# Nanobody mutations at an acylphosphatase interface

The target is acylphosphatase from Actinomycetota.

Target sequence: MTGPGPRRDEARLSAWVHGHVQGVGFRWWTRARALELGLTGFASNRPDGRVHVVAQGSREACEKLLELLRSGETPGSVDKVIADWAEPDATMTGFSER

Starting nanobody, numbered sequentially rather than by an antibody scheme: EVQLVESGGGLVQPGGSLRLSCAASGYTVGTGYMGWYRQAPGKGREFVAAIDFTGYTSYADSVKGRFTISRDNSKNTVYLQMNSLRAEDTAVYYCAAFRRTSLKSLYWGQGTQVTVSS

Predicted starting complex, target first:
Amino acid sequence: MTGPGPRRDEARLSAWVHGHVQGVGFRWWTRARALELGLTGFASNRPDGRVHVVAQGSREACEKLLELLRSGETPGSVDKVIADWAEPDATMTGFSER
Amino acid sequence: EVQLVESGGGLVQPGGSLRLSCAASGYTVGTGYMGWYRQAPGKGREFVAAIDFTGYTSYADSVKGRFTISRDNSKNTVYLQMNSLRAEDTAVYYCAAFRRTSLKSLYWGQGTQVTVSS
């Protein structure tokens, strides 16, 4: 066994963002913030009007992104963010809008 | 102090074209993030397009294939080329900017009116 696995100090944030968050540049803004924090993942519009944000990197960077999502500084308006934490996925690269 | 000044709006027939400009001062185009939003009477402000410092662009679904965001760093200006205009594109168009890494980063211009009418 010689290949690298996921780093044990990394975290995976799964955040469900509620509010007026579609059609307002929220996914684009989230991507910009995530890349500046060194995070990989995606922001995805869901048919029910939510945005699903998945971010992976250091626990500290993921927590900073979560703070920004809740900060009142986003495009649109965020009513609440439901966050869950999971094991990192070593194959995740870049940060995309879906 | 950041100032964004939009120009190029006007009255145009459906199917026509306009090019909007956003001249920036106190903010260096090409070092951060810039975009266009629009607001029709009685509606909320809607995302249209954005461009970042690497040249990555993002568009609202309603304008993809018709609108193109671009910039000219030597003129410190961002553009929105709007083709195949429709009545539903009628709105005040706002330029927006924010610096990298700053929570207090979203600045707005005063807007330019675009009216698509036969």

All structures here, and every gain, loss or lack of change in binding, are computed rather than measured.

## CDR2 and the far end of CDR3

Round 1 makes the mutation I51L in the nanobody's CDR2, where Ile51 only grazes target Trp28. Predicted affinity is essentially unchanged, and the starting design remains the current lead. Leu51 has no lasting contact with the target, although binder Tyr56 now rests against target Glu97. Two aliphatic side chains of equal size seem interchangeable at this peripheral position.

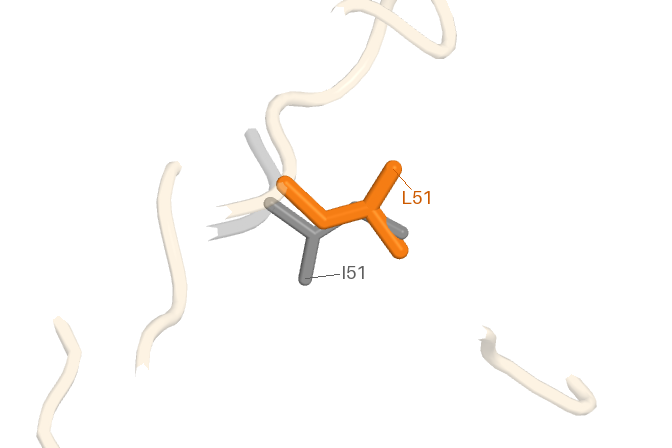
I51L, with the old side chain in gray and the new in orange; target residues, blue in other close-ups, are too distant to draw. In every panel, a dashed line is a polar contact in that particular model; the text follows the consensus of the predictions, so the two can differ.

Round 2 tries L106F in CDR3, replacing a leucine that has no consistent contact with the target. The variant is predicted to bind better and becomes the current lead. Phe106 lies against target Trp29 and Pro75, and backbone hydrogen bonds appear from binder Ser102 to target Arg33 and from binder Ser105 to target Glu73. Aromatic rings pair well with tryptophan and proline, and the larger side chain probably spans a gap that leucine cannot.

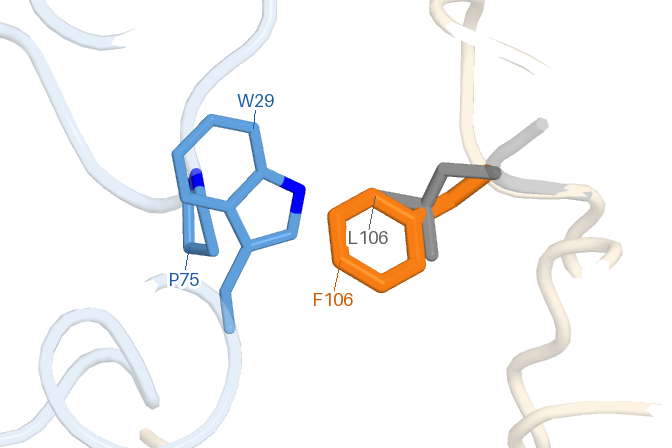
L106F beside target Trp29 and Pro75.

Round 3 introduces F53W in CDR2, where Phe53 does not engage the target. The design ranks lower, so phenylalanine stays. Trp53 finds no partner either. Elsewhere, binder Tyr33 gains a hydrogen bond to the backbone of target Ala32, while binder Leu103 loses touch with target Leu68. These distant shifts do not clearly explain the result.

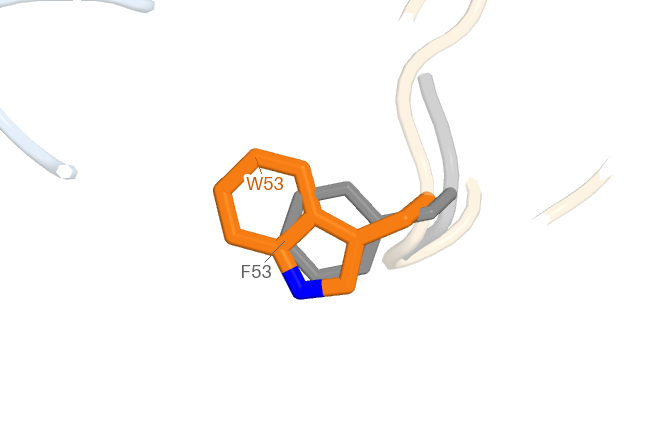
F53W, with no target residue near enough to show.

Round 4 brings L103S to CDR3, at a leucine that sits against target Leu68. Predicted affinity increases, and the mutation joins the current lead. Ser103 only brushes target Arg33, Leu68 and Glu73. Binder Tyr56 picks up packing with target Glu97, and the backbone bond from binder Ser105 to target Glu73 disappears. The contacts give no obvious reason for the gain, though leucine may be an awkward fit among these partly charged neighbors.

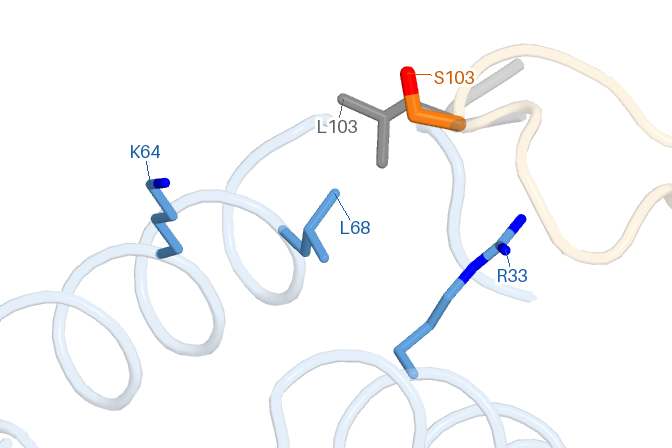
L103S with target Arg33, Lys64 and Leu68.

Round 5 tests T57I, at a CDR2 threonine with no stable target contact. The variant is expected to be a weaker binder and is set aside. Ile57 does not engage the target, and its neighbor Tyr56 stops packing against target Glu97. Replacing the hydroxyl with a larger nonpolar group may disturb the stretch of CDR2 that presents Tyr56.

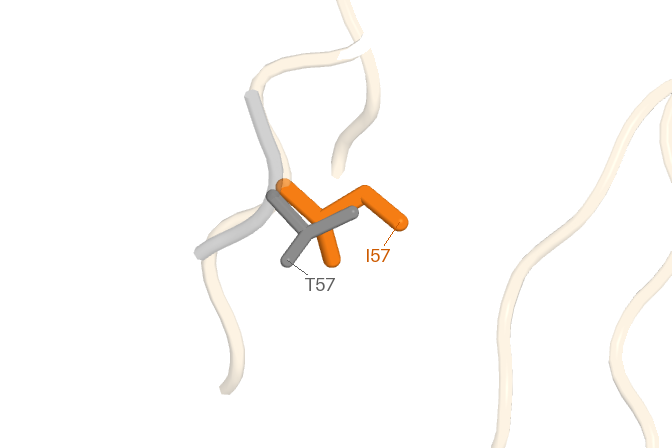
T57I, with no target residue within drawing range.

Round 6 applies F106L, restoring the original leucine where the phenylalanine meets target Trp29 and Pro75. It comes out far behind in the prediction, and Phe106 is retained. Leu106 holds neither contact, and nothing else in the contact pattern changes. Together with round 2, this suggests that the ring's own packing is what makes the position valuable.

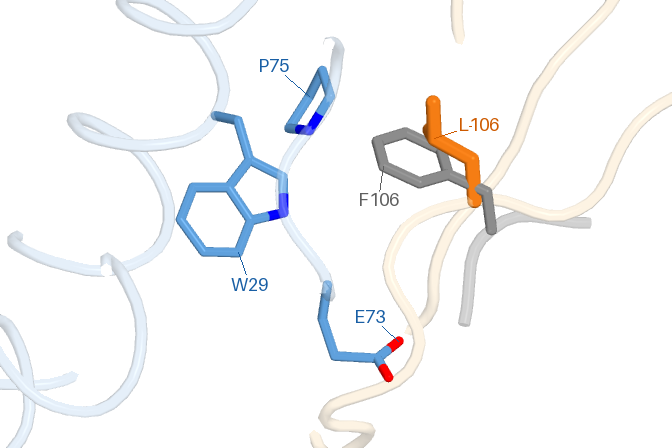
F106L near target Trp29, Glu73 and Pro75.

## Around target Trp28 and its helix

Round 7 places S58R in CDR2. Ser58 lies against target Trp28 and forms a hydrogen bond with target Glu97. Predicted affinity decreases sharply, so the current lead keeps its serine. Arg58 still touches Trp28 and makes a salt bridge with Glu97, but it also brings its positive charge close to target Arg27, and binder Tyr56 loses its packing against Glu97. Repulsion and crowding probably outweigh the new ion pair, a reminder to check every charge that a long side chain can reach.

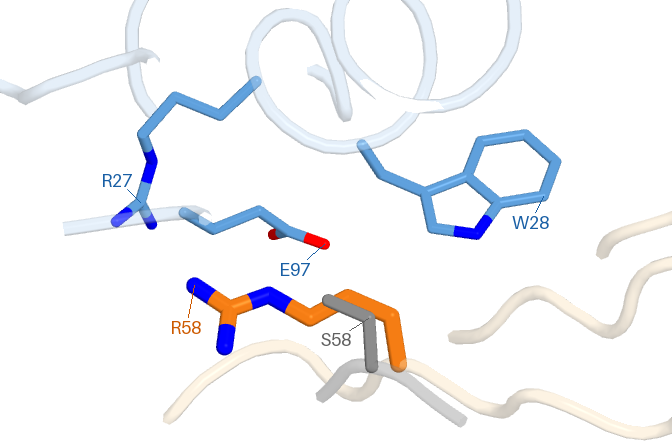
S58R among target Arg27, Trp28 and Glu97.

Round 8 makes F98M in CDR3, where the ring contacts target Trp28, Trp29, Ala32 and Arg33. This design is predicted to bind worse and is not kept. Met98 still reaches both tryptophans and Arg33 but misses Ala32, and framework Tyr37 of the binder no longer packs against target Val24. Methionine is hydrophobic too, but its narrow, flexible chain likely covers this helix face less well than a flat ring.

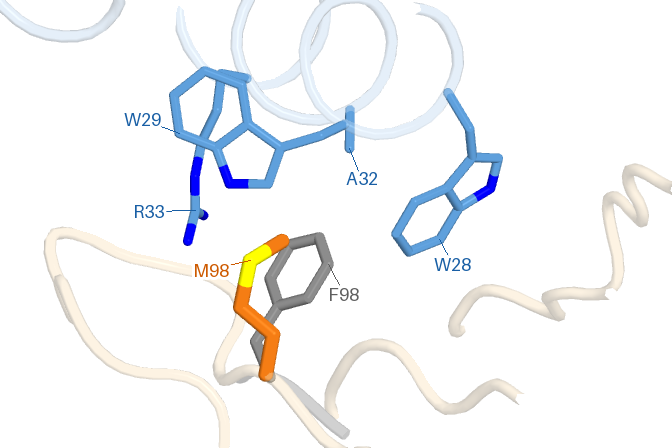
F98M facing target Trp28, Trp29, Ala32 and Arg33.

Round 9 tries I51W, at the CDR2 isoleucine that has only glancing contact with target Trp28. The variant ranks lower, and Ile51 stays. Despite its size, Trp51 makes no more than the same marginal contact, while binder Phe98 parts from target Ala32. Since leucine is tolerated here, the likely problem is extra bulk that shifts nearby parts of the nanobody.

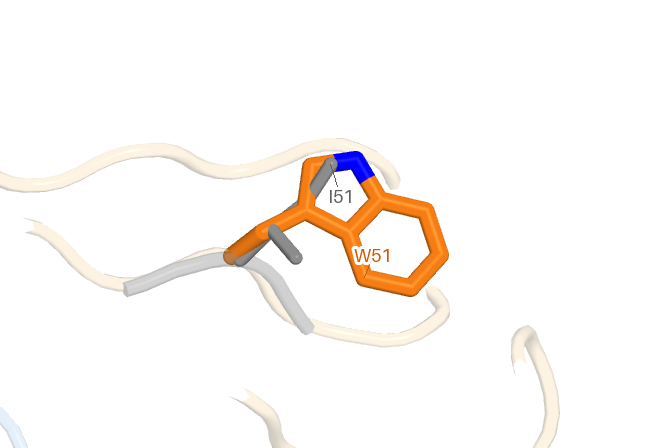
I51W, with no target residue close enough to appear.

Round 10 introduces R100G in CDR3, where Arg100 just skims target Arg33 and Glu36. The result is expected to be a much weaker binder and is dropped. Gly100 has no persistent target contact, binder Phe98 loses target Ala32, and binder Phe106 loses target Trp29. Glycine gives the backbone far more freedom, so it may loosen the loop that positions both rings. A residue can apparently support the interface while hardly being part of it.

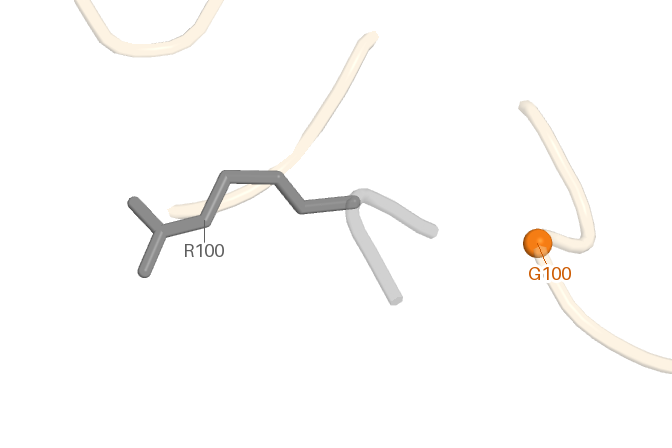
R100G, with the old binder laid onto the new pose and no target residue near enough to draw.

Round 11 tests Y56H in CDR2. Tyr56 packs against target Trp28, Arg31 and Glu97, and also forms a hydrogen bond with Glu97. The design ranks far lower, leaving the current lead as it is. His56 retains only the Arg31 contact. A new hydrogen bond from binder Tyr33 to the backbone of target Ala32 and new packing of binder Phe47 against target Trp28 do not make up the loss. Histidine is probably too short to lie against Trp28 and reach Glu97 as tyrosine does.

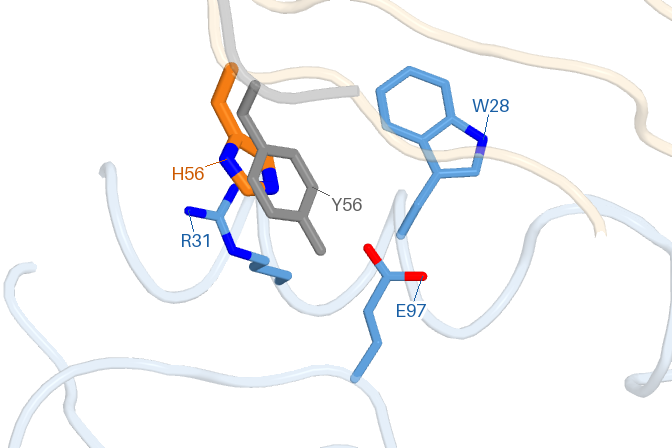
Y56H with target Trp28, Arg31 and Glu97.

## CDR3 along target Arg33 and Glu36

Round 12 makes S103Y, at the serine that lightly touches target Arg33, Leu68 and Glu73. It comes out ahead in the prediction and is carried forward. Tyr103 settles against target Arg33, Lys64 and Leu68. Binder Phe47 also gains contact with target Trp28, and binder Thr101 forms a backbone hydrogen bond with target Glu36.

Tyrosine can lay its ring on leucine and on the aliphatic stems of arginine and lysine while keeping a polar tip near their charges. That could explain the order at this position: leucine offers only nonpolar surface, serine better suits the polar surroundings, and tyrosine supplies both packing and polarity.

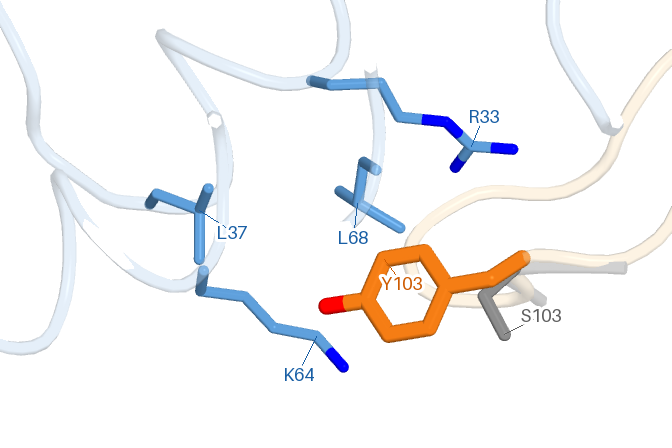
S103Y alongside target Arg33, Leu37, Lys64 and Leu68.

Round 13 applies R99S to a CDR3 arginine that makes a backbone hydrogen bond with target Arg33. The variant ranks about level with the current lead, which keeps Arg99. Ser99 preserves that bond, although the one between binder Thr101 and target Glu36 is lost. An interaction made through the main chain plausibly depends little on which of these side chains is attached.

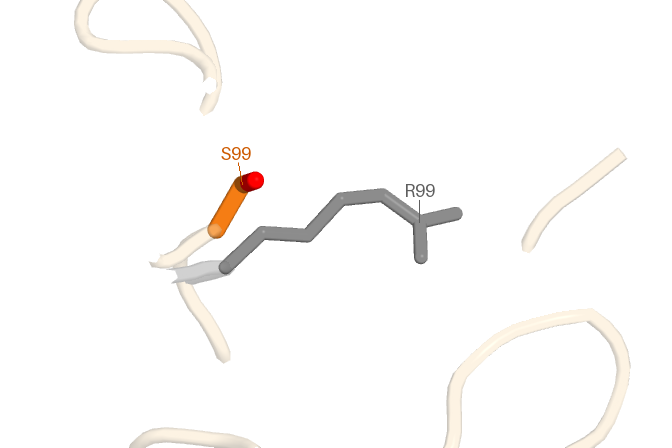
R99S, with no target residue in range of the close-up.

Round 14 tries T101F, where the CDR3 threonine has a backbone hydrogen bond to target Glu36. The design is expected to be a stronger binder and becomes the current lead. Phe101 keeps the bond and also packs against Glu36. Binder Asp52 gains contact with target Trp28, whereas binder Tyr37 loses both its hydrogen bond and its packing with target Val24. The added coverage of the helix appears to be worth more than the contacts given up at that loop.

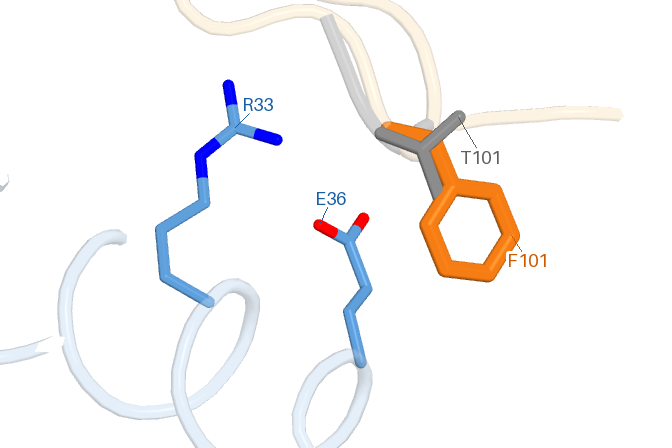
T101F next to target Arg33 and Glu36.

## CDR2 between target Arg31 and Glu97

Round 15 introduces Y56R, replacing the tyrosine that rests on target Trp28 and Arg31 and hydrogen-bonds to target Glu97. The variant is predicted to bind far worse, and Tyr56 stays. Arg56 touches only Arg31, which puts like charges side by side. The salt bridge from binder Asp52 to Arg31 breaks and binder Phe47 leaves Trp28, although binder Tyr37 regains its contacts with target Val24. As with histidine, losing Trp28 and Glu97 is the likely cost, here probably compounded by repulsion.

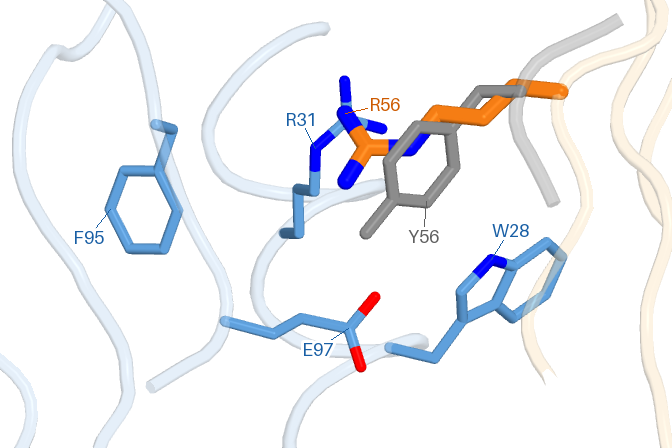
Y56R with target Trp28, Arg31, Phe95 and Glu97.

Round 16 makes S58N, at the serine that touches target Trp28 and hydrogen-bonds to target Glu97. Predicted affinity decreases, and the mutation is not adopted. Asn58 keeps a bond to Glu97 but loses Trp28, as do binder Asp52 and Tyr56. Binder Phe106 now reaches Trp28 and binder Tyr37 recovers target Val24, without offsetting the loss. With arginine also disfavored, the position seems to need a side chain small enough to let CDR2 sit close to the tryptophan.

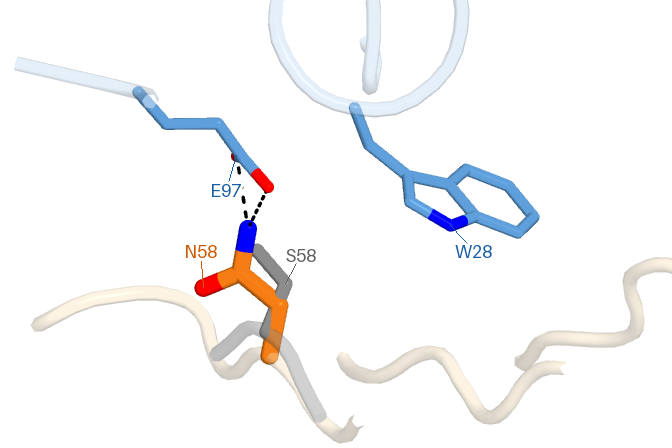
S58N beside target Trp28 and Glu97.

## The whole interface

The best design is the one from round 14. It carries T101F, L103Y (by way of serine) and L106F, all in CDR3. It is predicted to bind far better than the starting nanobody, and its interface is modelled with confidence.

Final sequence: EVQLVESGGGLVQPGGSLRLSCAASGYTVGTGYMGWYRQAPGKGREFVAAIDFTGYTSYADSVKGRFTISRDNSKNTVYLQMNSLRAEDTAVYYCAAFRRFSYKSFYWGQGTQVTVSS

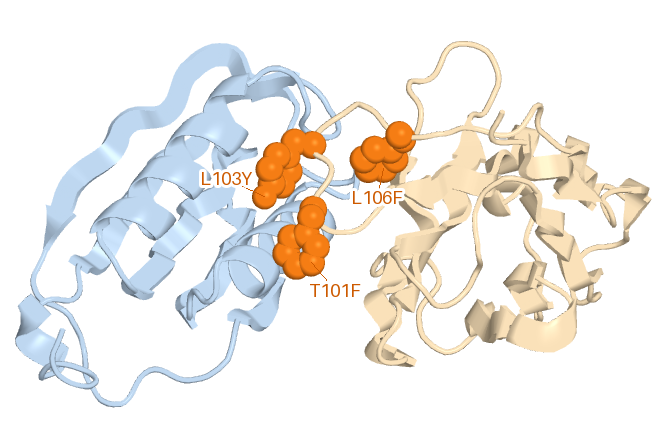
The final complex, with the target in pale blue, the binder in pale orange and the side chains that differ from the start as orange spheres.

The predictions favor a binder that covers the target helix from Trp28 to Glu36 with aromatic side chains. Binder Phe98 lies across its face and is preferred to methionine, while Phe106 reaches target Trp29 and Pro75 where leucine falls short. Binder Phe101 adds packing at target Glu36, and Tyr103 suits the mixed patch of target Arg33, Lys64 and Leu68. Backbone hydrogen bonds from binder positions 99, 101, 102 and 105 tie CDR3 to target Arg33, Glu36 and Glu73.

In CDR2, the favored pair is a tyrosine at 56 and a small serine at 58, each touching target Trp28 and hydrogen-bonding to target Glu97. Binder Asp52 forms a salt bridge with target Arg31, and binder Tyr33, Phe47 and Ala50 help surround Trp28, though no mutation tests these positions.

The predictions argue against arginine at binder 56 or 58, close to target Arg31 and Arg27, and against a shorter ring at 56, a larger residue at 58 or glycine at 100. They also disfavor extra bulk at 51, 53 and 57, where the larger side chains find nothing new to touch on the target.